Student: Which surface does the binder cover on this target, a DUF4268 domain-containing protein from Paludibacteraceae?

Tutor: A patch of helices and a neighbouring loop, mixing nonpolar and charged side chains. Every structure and outcome here is computed, and none is confirmed by experiment.

Student: The target sequence is: MYSREELKILKKEFWEGFGEYSSSLPALRFKRRNFLLHNTRFKGVSLKFDATREGAFVILEISHKDTARQQRIYDHFLRYKVILEEDFPDGLIWEEMYLLETGQMVSRIYTMQANLDIHRRAHWPDFYRFMADAMIRLERNFLDVKSAWSE

The starting minibinder is: DLLEVLNRWRRIAKKVVEEAKTEETKKAAEVVSKEFDKLYEKSKKEGKVDKEEFLELIKELIEIIKN

Predicted complex (target, then binder):
């Protein structure tokens, strides 16, 4: 069992290790060093990673103060679901309403790999591989949806 | 590699055909999907992709997806 301080150190090591892993990948190396949020140039839309005791997550998150606008953005991605889900054979998980720990209501469109636990260092290579591979595909597909229909 | 991008859109077109909800949409998607197949085979043979033809097919497919 880890103390609160030990968990902070563990998580820092995890994300630093992912930083080293991803910096060695051509598709990710020059574009992204910030692994929690990406500047997508699409207001209200972020691409992010998450790693928990339940698994690895790669997430397109939609967050806007105006609920109607947040819903319109979500419906936009839903219209182009076939493009966004390309090269995800099992599809993506679509959550129109998801409550963050902060109390904020967002929309999420994501993929995850279960049976991975961030507390287990032996799992970390599998976290890194999944997160990098899925983000490469999700970002590529997101850009196709954005470039076809943005503004 | 532009040929890889074209092949990805060819796969997208095939999924649009599979997921079409009306016969009208399915027939329109099938036409565009066949054109993507033709362009892909032509591009492999010639070693290059005609960008104008590729963009036109993408536009047609996107109009089908809107419905």
């Amino acid at each position: 069992m880890y103390s609160r301080e030990e968990l902070k150190i563990l998580k820092k090591e995890f994300w630093e290790g992912f930083g080293e892993y991803s910096s060695s990948l051509p598709a990710l190396r020059f574009k992204r060093r910030n692994f929690l949020l990406h500047n997508t140039r699409f207001k209200g839309v972020s691409l992010k990673f998450d790693a928990t005791r339940e698994g690895a997550f790669v997430i397109l998150e939609i967050s806007h103060k105006d609920t109607a606008r947040q819903q319109r953005i979500y419906d936009h991605f839903l219209r182009y679901k076939v493009i966004l889900e390309e090269d995800f054979p099992d599809g993506l998980i679509w959550e129109e309403m998801y409550l963050l720990e902060t109390g904020q209501m967002v929309s999420r469109i994501y993929t995850m790999q279960a049976n991975l636990d961030i507390h287990r260092r032996a799992h970390w290579p599998d976290f890194y591989r999944f997160m990098a591979d899925a983000m490469i595909r999700l970002e590529r597909n997101f850009l196709d949806v954005k470039s076809a229909w943005s503004e | 590699d532009l040929l890889e991008v074209l092949n990805r859109w060819r796969r997208i077109a095939k999924k649009v055909v599979e997921e079409a909800k009306t016969e009208e949409t399915k027939k329109a998607a099938e036409v565009v999907s066949k054109e993507f197949d033709k362009l892909y085979e032509k591009s492999k043979k010639e070693g290059k992709v005609d960008k104008e033809e590729f963009l036109e097919l993408i536009k047609e497919l996107i109009e089908i997806i809107k419905n």

Each candidate edits the parent sequence, meaning the best binder so far. Is K15F a neutral change for binding?

Tutor: No, it's predicted to be detrimental. This swaps a charge for an aromatic ring in the binder's first helix. Neither version is placed reliably on the target, so contacts can't explain it.

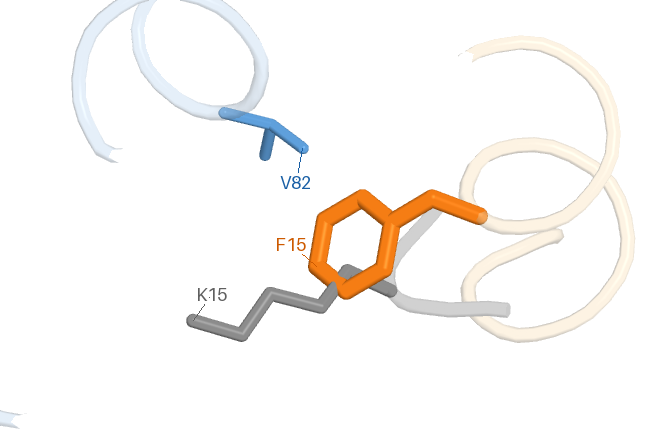
K15F near the target's Val82, with the old side chain gray, the new one orange and target residues blue. Only one of the repeated predictions is pictured each time, with dashes for its possible hydrogen bonds; only those that persist from model to model count as bonds in the text.

Student: How does the R8D candidate compare with the parent sequence?

Tutor: It's predicted to bind more weakly. The first helix trades a long positive side chain for a short negative one, and the docking stays uncertain.

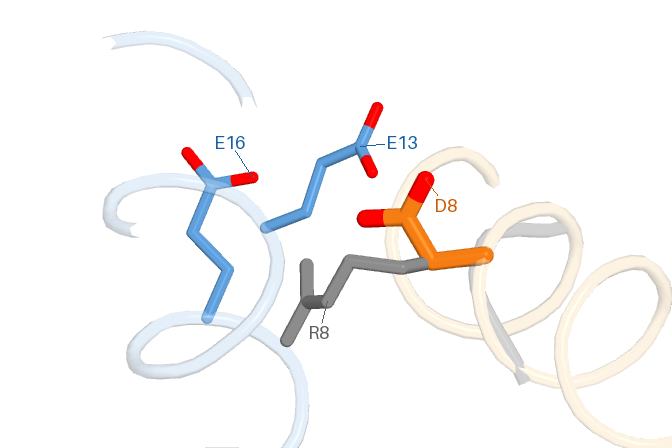
R8D near the target's Glu13 and Glu16, with the old binder overlaid on the new pose.

Student: Would R8Y/I62V be a gain or a loss?

Tutor: A predicted loss. The binder loses a charge in its first helix and a methyl group in its third. Neither can be blamed individually, and no dependable pose emerges.

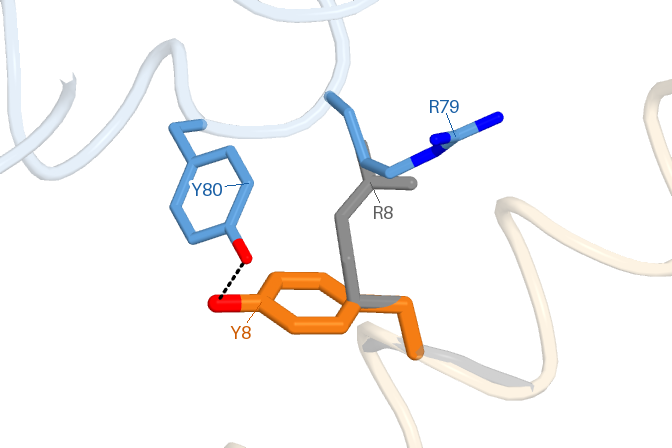
R8Y near the target's Arg79 and Tyr80, with the old binder overlaid on the new pose.

Student: Is I65F neutral?

Tutor: No, it's expected to hurt. It keeps this third-helix position hydrophobic but adds a bulky, rigid ring. Without a trustworthy complex, a poor fit is only a guess.

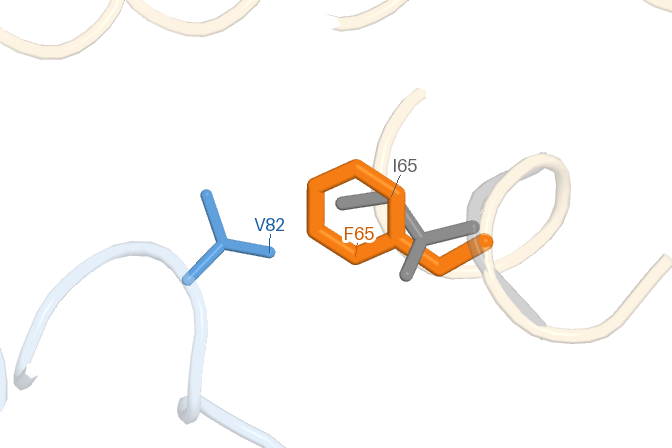
I65F near the target's Val82, with the old binder overlaid on the new pose.

Student: How does K66Y compare?

Tutor: Its modelled binding is weaker. A large aromatic replaces a flexible lysine near the binder's C-terminus, and the placement remains unresolved.

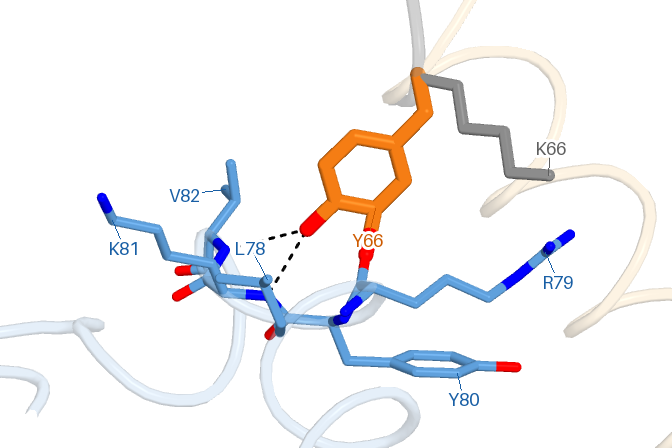
K66Y beside target residues Leu78 through Val82, with the old binder overlaid on the new pose.

Student: Is R8K a gain or a loss?

Tutor: A computed loss. Lysine keeps the charge but lacks arginine's broad hydrogen-bonding head. That may matter, though there are no reliable contacts to check.

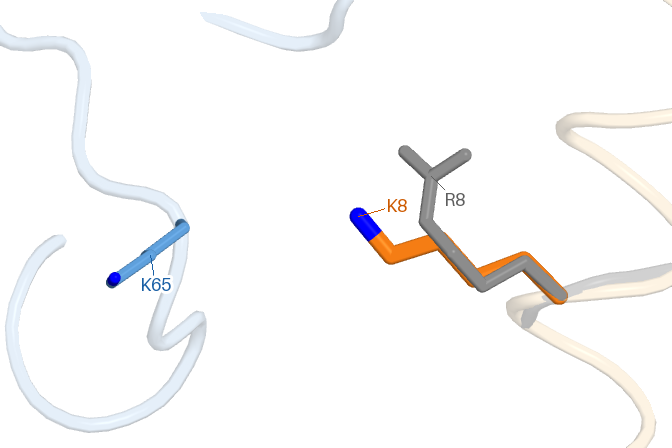
R8K near the target's Lys65, with the old binder overlaid on the new pose.

Student: Does V16T/I62V leave binding unchanged?

Tutor: No, the prediction worsens. Threonine adds a hydroxyl to the binder's first helix while valine trims the third. The pose is still doubtful, and their effects can't be separated.

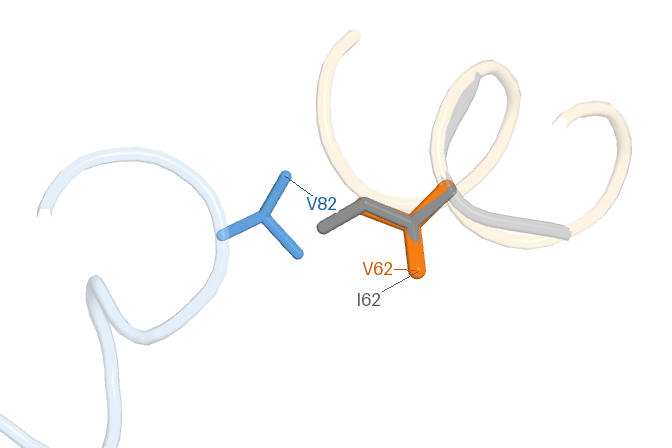
I62V near the target's Val82, with the old binder overlaid on the new pose.

Student: How does R11E bind, relative to the parent sequence?

Tutor: More weakly, by prediction. It reverses a charge on the first helix, but neither version docks clearly enough to identify a partner.

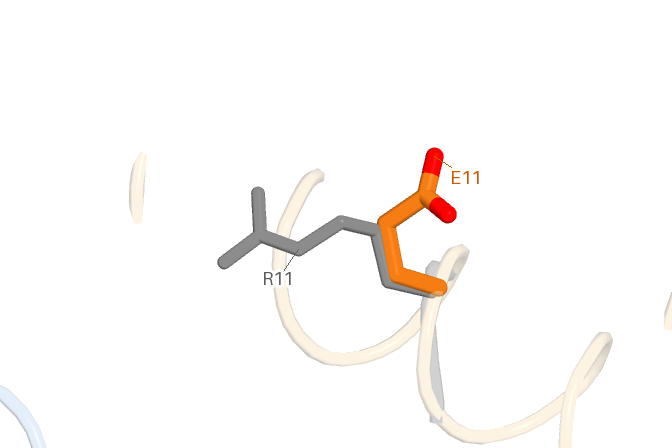
R11E, with the old binder overlaid on the new pose and no target residue close enough to draw.

Student: Would V16S be a gain or a loss?

Tutor: An expected loss. Serine is smaller and more polar than the binder's valine. With the complex still ill-defined, the cause is unclear.

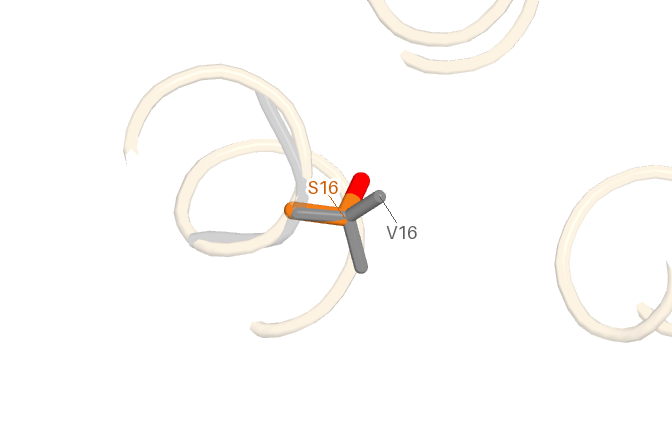
V16S, with the old binder overlaid on the new pose and no target residue close enough to draw.

Student: Is K66A a neutral change?

Tutor: No, it's predicted to be beneficial. A credible pose appears, with a backbone hydrogen bond linking the binder's Ala66 to the target's Arg79. Since tyrosine fares poorly here too, I infer that a small side chain lets the helix end approach closely. Removing a positive charge near that arginine may also help. This becomes the parent sequence.

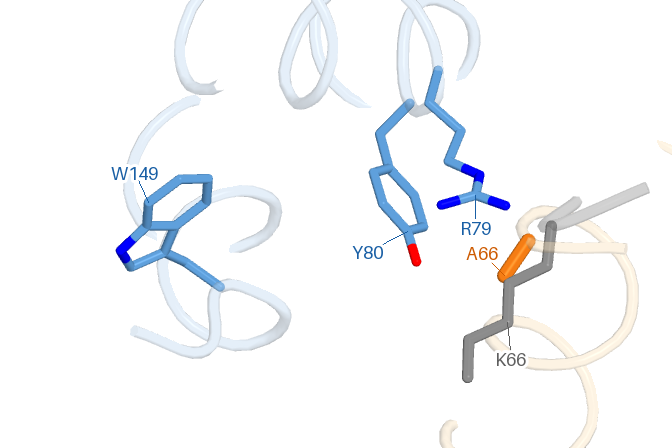
K66A beside the target's Arg79, Tyr80 and Trp149.

Student: How does I12V/I65V compare?

Tutor: It's predicted to bind far more weakly. In the parent sequence, the binder's Ile12 rests against the target's Glu86, and its Ile65 against the target's Tyr80, Val82 and Ile83. With both shortened, the pose becomes unreliable. Lost nonpolar packing is a plausible cause, but either edit could be responsible.

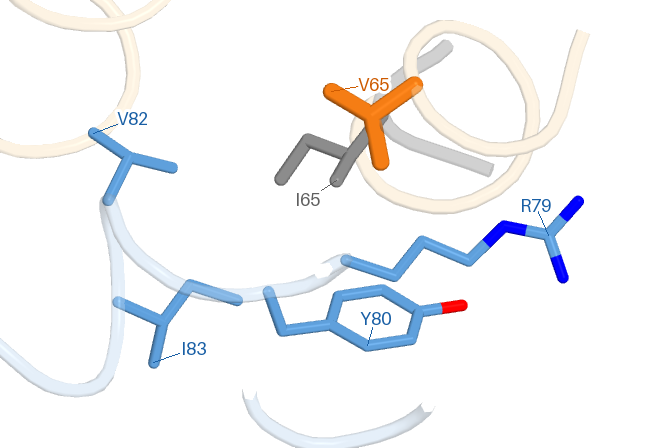
I65V overlaid on the earlier pose, beside the target's Arg79, Tyr80, Val82 and Ile83.

Student: Is R11N a gain or a loss?

Tutor: A predicted loss. The binder's Arg11 forms salt bridges with the target's Glu86 and Asp87, and with asparagine the docking turns uncertain. This acidic spot seems to want a long, positive side chain, which also fits the R11E result.

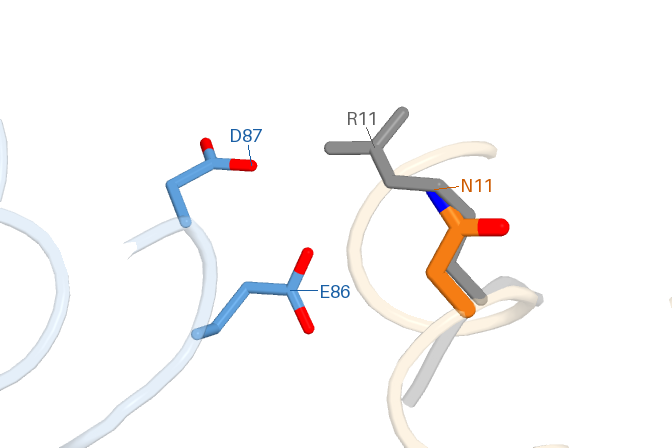
R11N beside the target's Glu86 and Asp87.

Student: Is E24K neutral?

Tutor: Yes, about neutral in the prediction. This position in the binder's second helix makes no lasting target contact with either charge. The binder's Lys15 gains a salt bridge to the target's Glu86, without evident benefit, so the parent sequence stays.

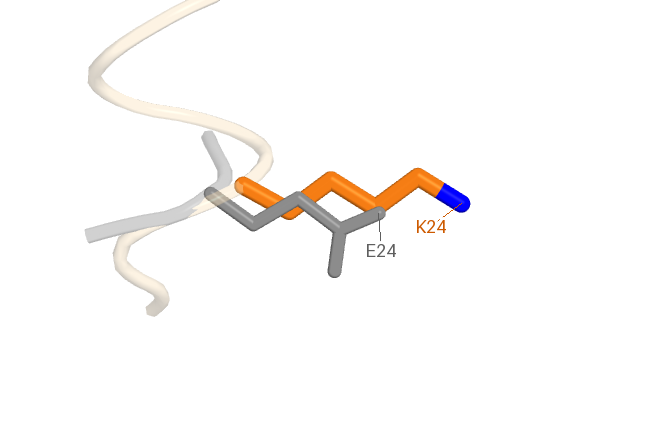
E24K, with no target residue close enough to draw.

Student: How does I62Y compare?

Tutor: It's modelled to bind more tightly. The binder's Ile62 lies against only the target's Tyr80. Tyrosine keeps that contact, reaches the target's Ile83 and Ala148, and hydrogen-bonds to Ser147 and the backbone of Asp144. The binder's Ile65 also gains contact with the target's Arg79. A ring tipped with a hydroxyl apparently suits a nonpolar patch with a polar rim. The edit is carried forward.

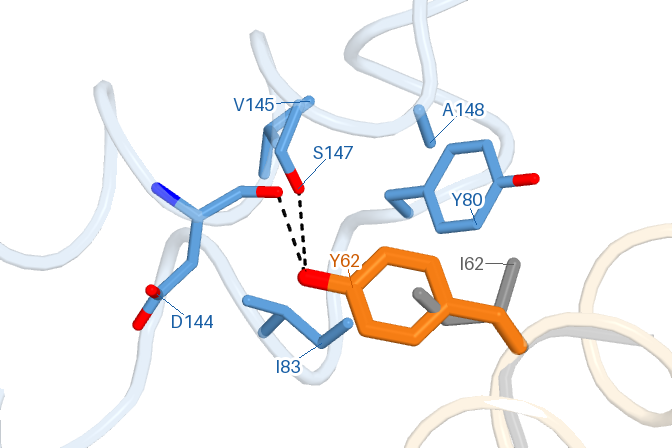
I62Y among the target's Tyr80, Ile83, Asp144, Val145, Ser147 and Ala148.

Student: Would R11H/A66S be a gain or a loss?

Tutor: A large predicted loss. Beforehand, the binder's Arg11 pairs with the target's Glu86 and Asp87, while its Ala66 grazes the target's Arg79 and Tyr80. Afterwards there is no dependable pose. Histidine is shorter and mostly uncharged, so it probably can't maintain those salt bridges, but serine may contribute too.

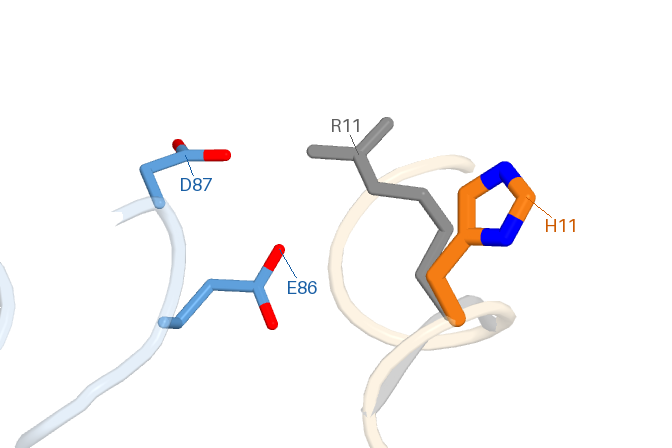
R11H overlaid on the earlier pose, beside the target's Glu86 and Asp87.

Student: Is V16T/L61A neutral?

Tutor: No, it's predicted to be highly beneficial, and both edits join the parent sequence. Binder position 16 only brushes the target's Val82 before and after, and position 61 has no persistent target contact either way. Elsewhere, the binder's Ala66 settles against the target's Tyr80, while its Arg11 loses the target's Asp87 and its Ile65 loses the target's Arg79. These contacts don't explain so large a gain. The binder's helices may sit together differently, but neither edit can take the credit alone.

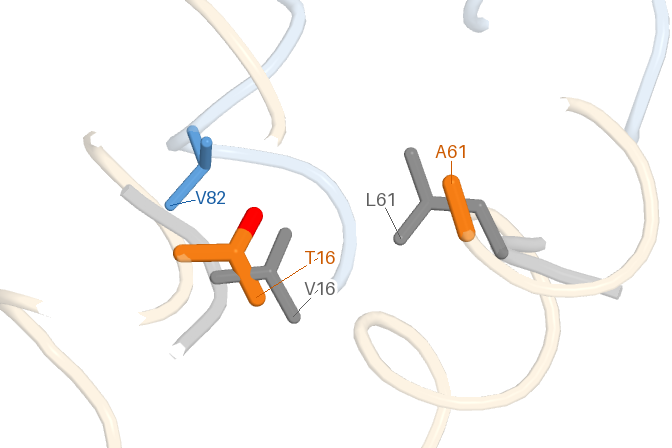
V16T/L61A, with the target's Val82.

Student: How does I58K compare?

Tutor: It's expected to bind more tightly, and it's kept. Neither isoleucine nor lysine holds a target contact from this third-helix position, so the contacts offer no explanation. Lysine may simply be more comfortable facing solvent.

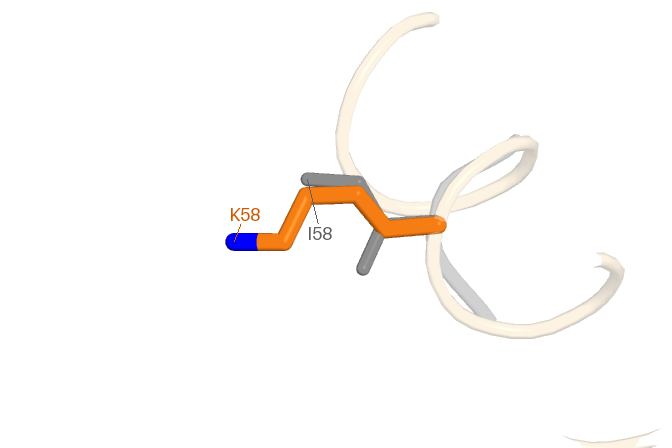
I58K, with no target residue close enough to draw.

Student: Is R8N/T16Y a gain or a loss?

Tutor: A large computed loss. The binder's Arg8 forms salt bridges with the target's Glu86 and Asp144, hydrogen-bonds to Asn141, and lies against Arg140 despite their like charges. Asparagine only skims Glu86 and Arg140. Meanwhile, the binder's Tyr16 presses on the target's Val82, which threonine merely brushes. The binder's Arg11 and Ile12 gain some packing, and its Ala66 loses packing against the target's Arg79. Losing the Arg8 network is the likeliest cause, though the tyrosine's share is unknown. The parent sequence stays.

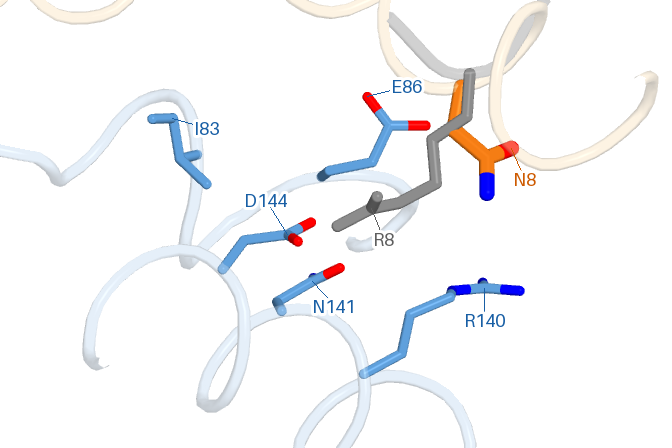
R8N beside the target's Ile83, Glu86, Arg140, Asn141 and Asp144.

Student: Which design is best overall?

Tutor: The one carrying V16T/I58K/L61A/I62Y/K66A. Its predicted binding is far better than the start's, and its interface is modelled with confidence.

Its sequence is: DLLEVLNRWRRIAKKTVEEAKTEETKKAAEVVSKEFDKLYEKSKKEGKVDKEEFLELKKEAYEIIAN

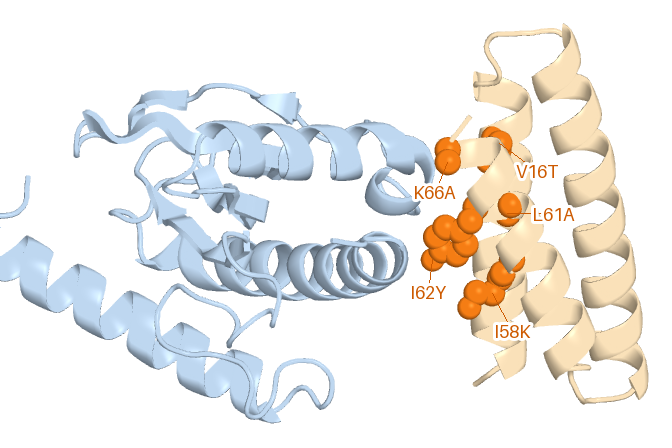
The final complex, with the target pale blue, the binder pale orange and side chains that differ from the start shown as orange spheres.

Student: So what does this target want from a binder?

Tutor: The predictions favor long, positive side chains on the first helix: Arg8 for the target's Glu86, Asp144 and Asn141, and Arg11 for Glu86. Around them, the binder's Trp9 covers the target's Ile83 and Asp144, its Ile12 meets Glu86, and its Lys15 lies against Val82.

On the third helix, they favor nonpolar packing around the target's Tyr80 and Ile83. That means isoleucine at binder position 65, tyrosine at 62 with its added hydrogen bonds, and a small alanine at 66 beside the target's Arg79. They also favor Thr16 with Ala61, as a pair, and Lys58, for reasons the contacts leave open.

They argue against replacing either arginine, even with lysine at 8, against shortening Ile12 and Ile65 together, and against aromatic rings at binder positions 15, 65 or 66. The evidence on lysine and the rings is less secure, because it comes from uncertain poses.